# Minibinder changes against tail completion protein gp17

The target was tail completion protein gp17 from Dialister invisus: MALKIPFNAVQKALYELLSKGQTVPVTEHIPTGQEEFPYIWIGASNDVPENDNKTNDIHLLTQEIDLWSDQGGTLEINNIMNDVIFLVTHYKLRMPGYHVINTEVVSVASNGELYQDGFTAYHGKIILHFEIQQEVK

Starting binder: GLTPEQALKRARGRLELLADSDPEDGREVLERIRAGEDGPDVILDVLAEITPESAEVARAILRDADGASDEELIALDDVVDLLAEAASERRRQ

Co-folded model of the target and the binder:
């Protein structure tokens, strides 16, 4: 069975989940600094294939989701992060060719950012861990 | 918070996601939503299939959807979350 890294499948599944399940715009492109707040970026990913059984290839994937908000102090960013966490933990991710065995929220954090012109915003970061089995065929 | 329009949009999107996750029941619900039947009856059918005890609350809110208050539309959004929790529990059996 050929090993296939699931980056595109995970990114597409998360994009579809977040775009349908909540109202904040989602992007897969690296932010340029021109984005209107709030927004969500499906960020960096890392995959560690673990092949202990050649008939059942397992991927341990770490996926970052980044969020920005400039309204209501921390209230808006926390609400958006709660929505993202609820969606990834209670909805099935649809990944043709793969089966998601487990989803874990590894860390959740937010931090205030002060920009040069005195503008302030909040940056949220969610780290997810997926255990994904590559389907045979 | 969410405006009533945003709450309804979020609830509708989450119902579509749940329908896609359960192909046997989800296909029928998805066809109704795609045909423009995104009113109270479609939501109630989905709730009844997954969490029957939550369907009565949703029916009460959705029965008068044209007359629903802002508070009632926000409560619908909460009921859909209960539906998602029940579906998640069922998948972990």
């Amino acid at each position: 069975m050929a090993l296939k890294i699931p980056f595109n499948a995970v990114q597409k599944a998360l994009y579809e989940l977040l775009s349908k399940g909540q109202t904040v715009p989602v992007t897969e492109h690296i932010p340029t600094g021109q984005e209107e707040f709030p927004y969500i970026w499906i960020g960096a990913s890392n995959d560690v294939p673990e092949n202990d059984n050649k008939t059942n290839d397992i991927h341990l994937l770490t996926q970052e989701i980044d969020l920005w908000s400039d309204q209501g102090g921390t209230l808006e960013i926390n609400n958006i992060m709660n929505d993202v966490i609820f969606l990834v933990t209670h909805y099935k991710l649809r990944m043709p060719g793969y089966h998601v065995i487990n989803t874990e929220v590894v860390s959740v954090a937010s931090n205030g950012e002060l920009y040069q012109d005195g503008f302030t915003a909040y940056h949220g970061k969610i780290i997810l861990h997926f255990e994904i089995q590559q389907e045979v065929k | 918070g969410l405006t009533p329009e945003q709450a309804l949009k979020r609830a509708r999107g989450r119902l579509e996601l749940l329908a896609d996750s359960d192909p046997e029941d989800g296909r029928e619900v998805l066809e109704r939503i795609r045909a423009g039947e995104d009113g109270p009856d479609v939501i109630l059918d989905v709730l009844a299939e997954i969490t029957p005890e939550s369907a009565e609350v949703a029916r009460a809110i959705l029965r008068d959807a044209d007359g629903a208050s802002d508070e009632e539309l926000i409560a619908l959004d909460d009921v859909v979350d209960l539906l998602a929790e029940a579906a998640s529990e069922r998948r972990r059996q």

All structures and outcomes here were computed by prediction, and none was measured in an assay.

Mutant 1. D20N and E85K were made in the starting design. Binder D20, in helix 1, formed a salt bridge with target K20 and a backbone hydrogen bond to R94, but lay near the like-charged E16. Binder E85, in helix 5, rested against target F86 and H90. Following these changes, predicted binding was essentially unaltered, and neither was kept. N20 only grazed its neighbours, while K85 retained both contacts. Losing an attraction and a repulsion together may have evened out.

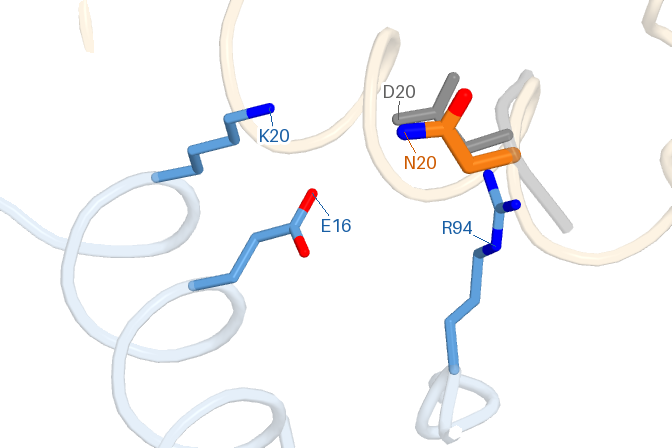
D20N beside target E16, K20 and R94, with the old side chain gray, the new one orange and target residues blue. These views use one predicted model apiece and draw its polar contacts as dashes; the text counts only contacts that most of the models share.

Mutant 2. L18V, E85D and S88T altered binder residues that touched target Y91, F86 with H90, and H90, respectively. The prediction: a far worse binder. The complex could not be modelled reliably. Valine and threonine branch near the backbone and, like aspartate, are relatively poor helix formers, so any of the three could have contributed.

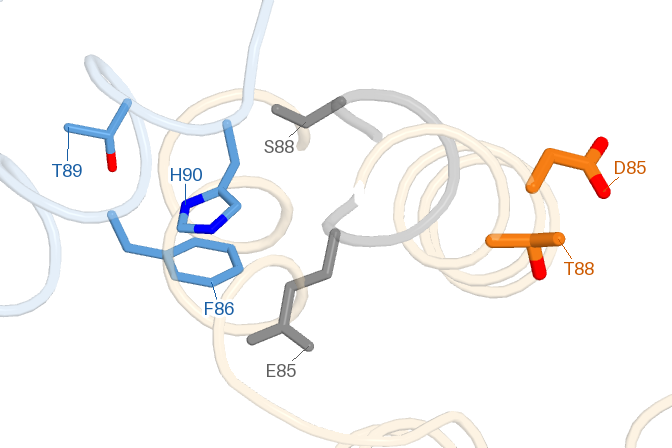
E85D and S88T laid onto the earlier pose, with target F86, T89 and H90.

Mutant 3. This combined R14L, L17K and E85M. Binder R14, in helix 1, made a salt bridge with target D83, hydrogen-bonded to the G21 backbone and lay against L87 and Y91. Binder L17 touched target L17, K20 and Y91, and binder E85 touched F86 and H90. For predicted binding, the combination was very harmful. No dependable placement emerged. Leucine cannot make arginine's polar bonds, and lysine would bring a charge into a largely nonpolar contact beside target K20.

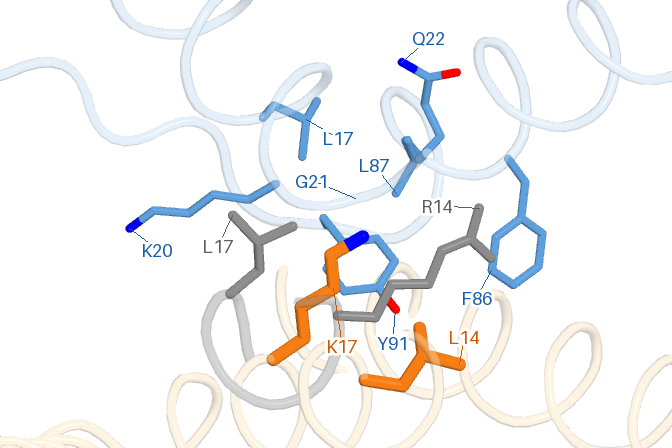
R14L and L17K laid onto the earlier pose, with target L17, K20, G21, L87 and Y91.

Mutant 4. D20E and E85Q revisited the binder positions facing target K20 and F86/H90, while I50V altered a helix 3 residue with no lasting target contact. For this variant, the predicted strength of binding grew, and it became the running best. E20 kept the salt bridge to K20 without the close approach to target E16 or the bond to R94. Q85 kept both ring contacts, and binder Q6 now reached target T23. The longer acid may have eased repulsion, though no change was tested alone.

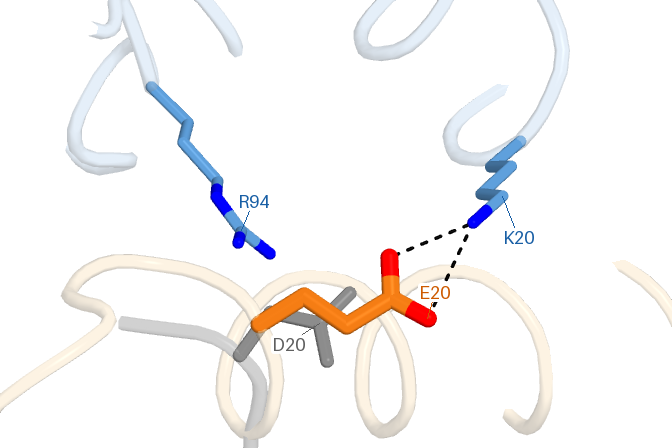
D20E with target K20 and R94.

Mutant 5. L30A shortened a helix 2 residue off the interface, and A84R enlarged a helix 5 residue lying against target Y91. The variant was predicted to bind much less strongly. R84 still touched Y91, but binder R10 left target Q22, and binder R91 lost its hydrogen bond to the H90 backbone. Arginine may have crowded the interface, or the smaller residue 30 may have loosened the fold.

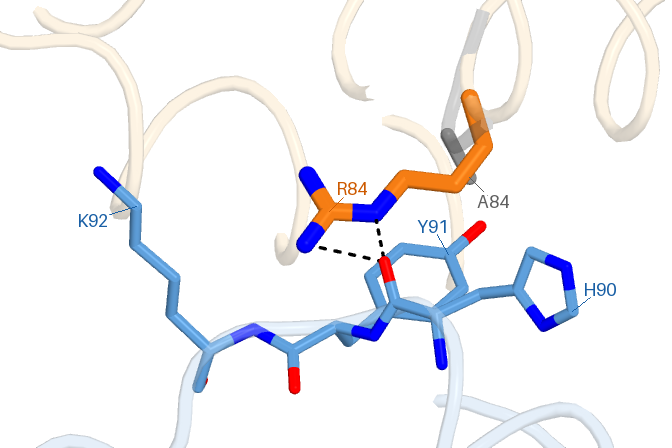
A84R with target H90, Y91 and K92.

Mutant 6. E16R and S88A changed binder residues that only brushed the target, E16 at K20 and S88 at T89 and H90. Following these changes, predicted binding was reduced. R16 made no lasting contact, while A88 settled against H90. A positive charge near target K20 may have been unfavorable, but the contacts gave no clear explanation.

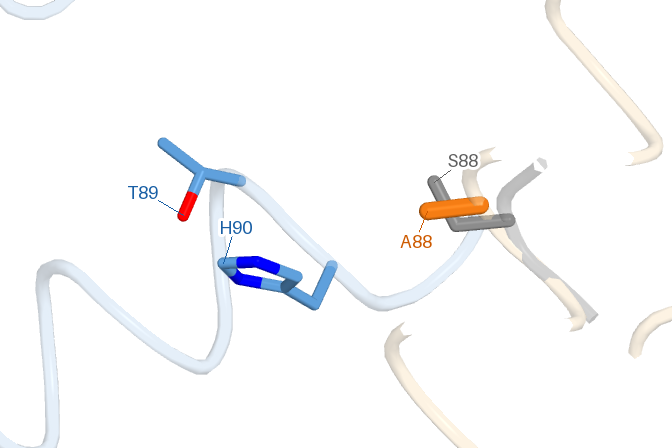
S88A with target T89 and H90.

Mutant 7. G13E added a side chain where helix 1 skimmed target K20, and D81V replaced a helix 5 residue resting on target F86. The prediction: a much poorer binder. Its position on the target was uncertain. There may have been no room for glutamate at 13, or branched valine may have fitted badly at 81.

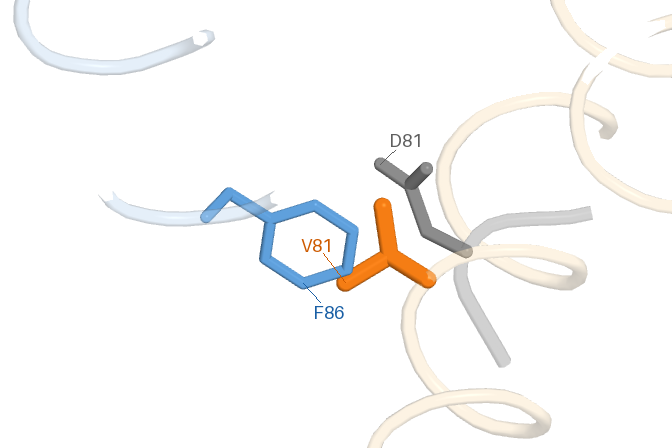
D81V with target F86.

Mutant 8. This combined R10M, R14K and Q85W. Both binder arginines formed salt bridges with target D83, R10 also touching G21 and Q22, while binder Q85 touched F86 and H90. For predicted binding, the set was harmful. M10 kept only Q22, K14 only G21 and Y91, and W85 only H90. Binder D81 gained a hydrogen bond to Y91 and A84 reached H90, but the Q6 contact and E20 salt bridge disappeared. Leaving D83 unpaired was a likely cost, and lysine's charge did not preserve that pairing.

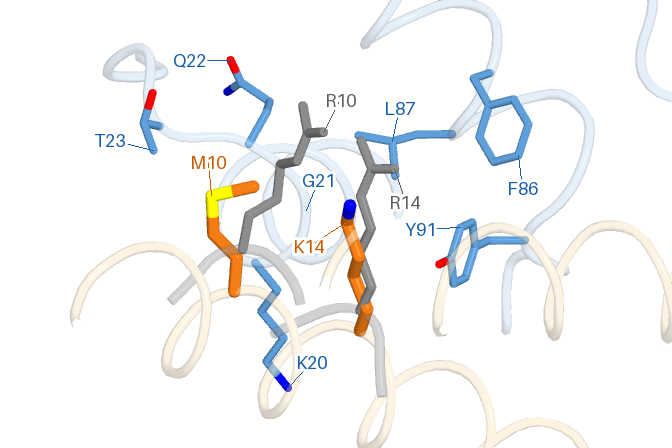
R14K and R10M with target G21, Q22, L87 and Y91.

Mutant 9. R14L, Q85E and R91D replaced a binder partner of target D83, a contact with F86 and H90, and an arginine that hydrogen-bonded to the H90 backbone and touched K92. For this variant, the predicted strength of binding shrank sharply. No trustworthy complex was obtained. Glutamate at 85 had been tolerated in the starting design, so losing one or both arginines was the likelier cause.

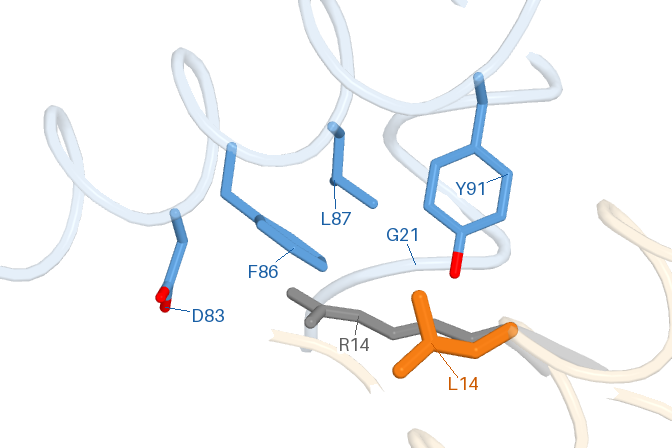
R14L with target G21, D83, F86, L87 and Y91.

Mutant 10. S69P and D81S both fell in helix 5, where S69 had no lasting target contact and D81 lay against target F86. The variant was predicted to bind more strongly and became the running best. S81 still touched F86, and binder R14 gained contact with F86 and a backbone hydrogen bond to Y91. A small neutral residue may have suited the aromatic ring better, although the proline could also have contributed.

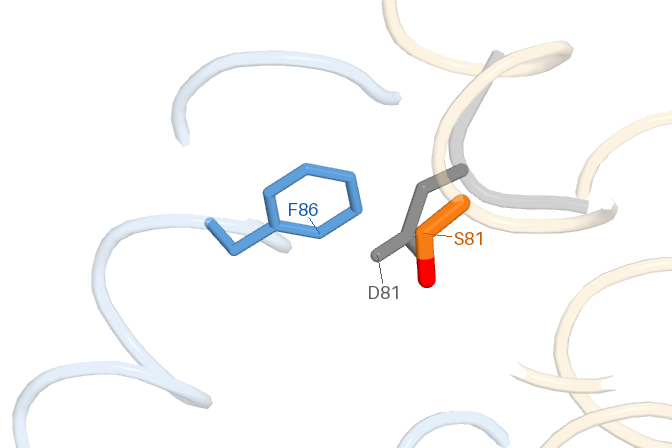
D81S with target F86.

Mutant 11. R14M and R92K replaced the binder arginine reaching target G21, D83, F86, L87 and Y91, and another that hydrogen-bonded to the T89 backbone. Following these changes, predicted binding was greatly reduced. The binder could not be placed with confidence. Methionine offers a long nonpolar chain but no charged tip, which suggested that shape alone was insufficient at 14.

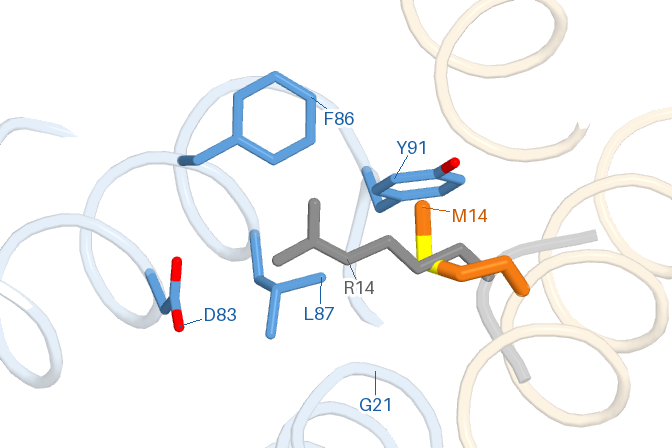
R14M with target G21, D83, F86, L87 and Y91.

Mutant 12. G39A in helix 3 and S54A in helix 4 changed binder residues without lasting target contacts. The prediction: a far better binder, which became the running best. Neither alanine engaged the target, but binder S21 gained contact with target Y91 and a hydrogen bond to the K92 backbone. Alanine favors helices, so a steadier fold may have positioned the binding face better.

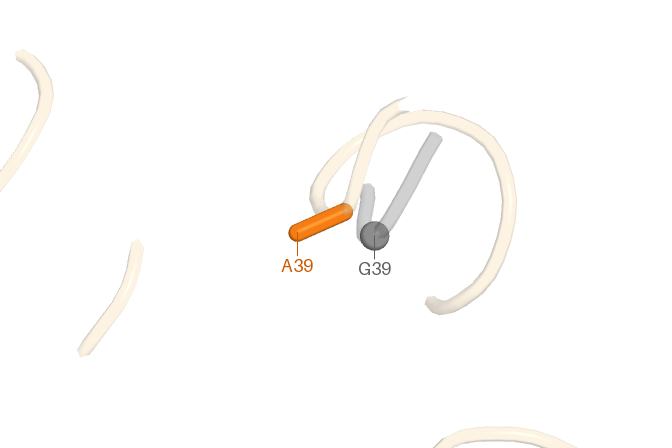
G39A, with no target residue close enough to be drawn.

Mutant 13. R14I and R91K replaced the binder arginines bonded to target D83 and to the H90 backbone, respectively. For predicted binding, the pair was severely harmful. The model gave no reliable arrangement. Isoleucine could supply neither the salt bridge nor the hydrogen bond to G21, though K91 may have shared the blame.

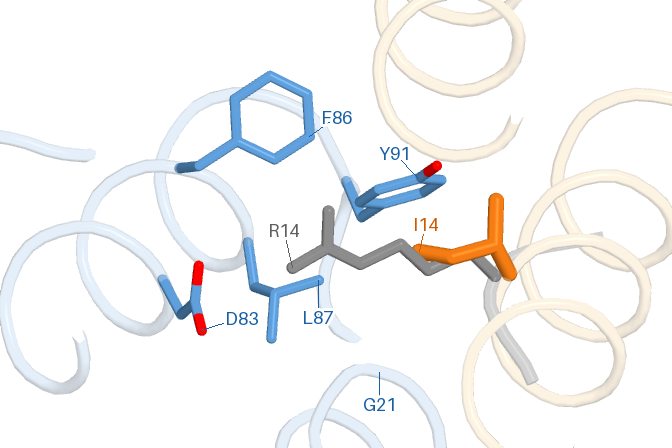
R14I with target G21, D83, F86, L87 and Y91.

Mutant 14. Q85R and R92K changed binder residues touching target H90 and T89. For this variant, the predicted strength of binding persisted, and the running best stayed. R85 still touched H90 and binder K92 kept the hydrogen bond to the T89 backbone, although binder S88 lost a hydrogen bond to H90. This tolerance pointed to R14M as the main problem in mutant 11.

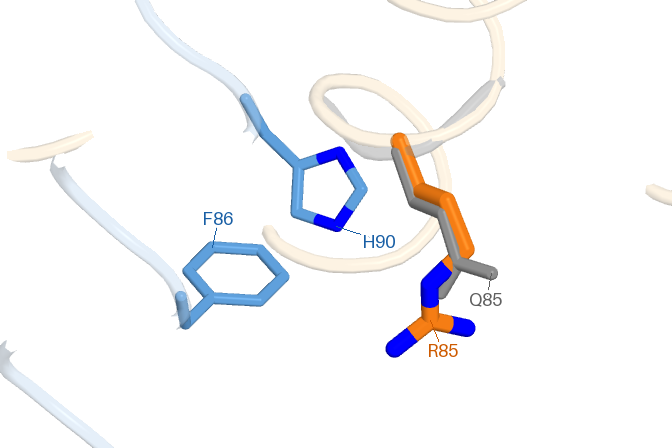
Q85R with target F86 and H90.

Mutant 15. R14E reversed the binder charge facing target D83, while L18F and S81W enlarged residues touching target Y91 and F86. The variant was predicted to bind far less strongly. E14 stayed against G21, L87 and Y91 and hydrogen-bonded to Y91, but lost the salt bridge and the bond to G21. F18 only grazed Y91, W81 stayed on F86, and S88 lost its bond to H90. Charge repulsion and added bulk were both plausible causes.

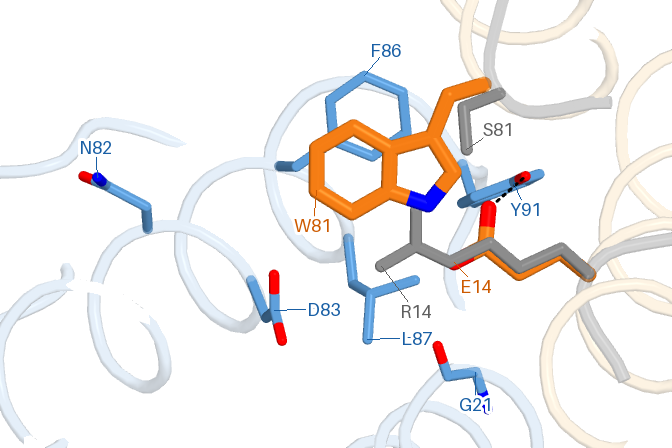
R14E and S81W with target G21, D83, F86, L87 and Y91.

Mutant 16. R10K and L17R replaced the binder residue touching target Q22 and D83, and the leucine against target L17, K20 and Y91. Following these changes, predicted binding was strongly reduced. The binding mode was unresolved. As in mutant 3, a positive charge at 17 probably suited this patch poorly, although neither mutant isolated it.

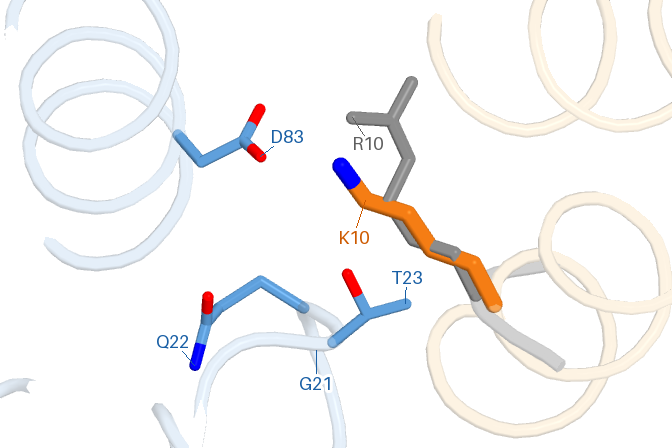
R10K laid onto the earlier pose, with target G21, Q22, T23 and D83.

Mutant 17. L47F enlarged a helix 3 residue off the interface, and S81E put an acid back at the binder position against target F86. The prediction: a far worse binder. E81 still touched F86 and binder R10 gained G21, but binder S21 left Y91 and S88 lost its bond to H90. The charge may have been unfavorable beside the ring, or phenylalanine may have disturbed the fold.

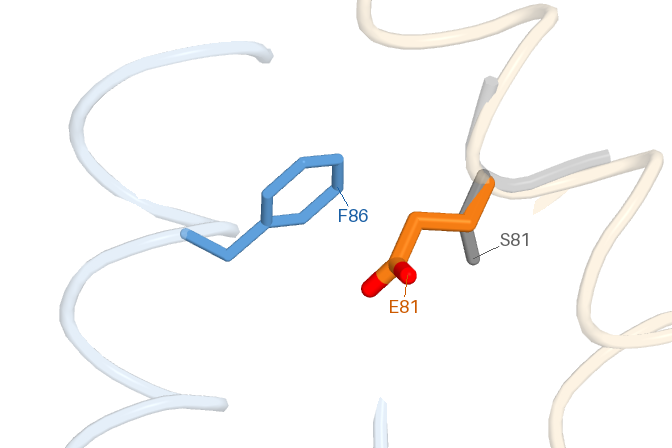
S81E with target F86.

Mutant 18. R14L, S21L and S81L put leucines in place of the binder's arginine at target D83, its serine at Y91 and K92, and its serine at F86. For predicted binding, the trio was very harmful. No credible complex resulted. Extra nonpolar surface apparently could not make up for the lost polar bonds.

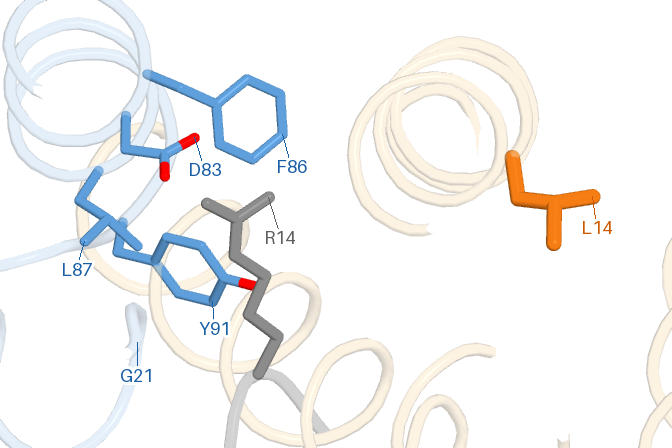
R14L laid onto the earlier pose, with target G21, D83, F86, L87 and Y91.

The best design overall was mutant 12, carrying D20E, G39A, I50V, S54A, S69P, D81S and E85Q. It was predicted to bind far better than the starting design, with a confidently modelled interface.

Final binder: GLTPEQALKRARGRLELLAESDPEDGREVLERIRAGEDAPDVILDVLAEVTPEAAEVARAILRDADGAPDEELIALDDVVSLLAQAASERRRQ

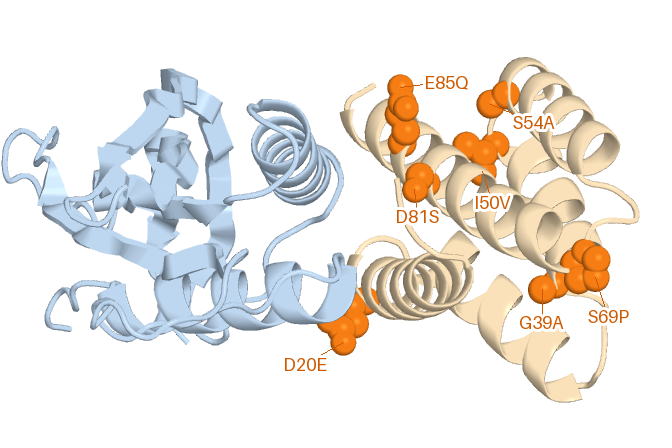
The final complex, with the target pale blue, the binder pale orange and side chains that differ from the start as orange spheres.

The predictions favored a binder whose helices 1 and 5 covered target F86, H90 and Y91 and paired with the charges of D83 and K20. Arginine at binder position 14 had the strongest support: every mutant replacing it fared worse, though each carried other changes. Helix 1 also supplied R10 for target D83, leucines at 17 and 18 for Y91, glutamate at 20 for K20, and serine at 21 for the K92 backbone.

On helix 5, the predictions favored small residues at binder positions 81, 84 and 88, with R91 and a basic residue at 92 bonding to the target backbone. Position 85 accepted several long polar side chains. Helix-favoring alanines away from the interface gave the largest predicted gain. Changes to avoid, judging from combined mutants, were loss of the arginines facing D83, positive charge at 17, and bulk at 81 or 84.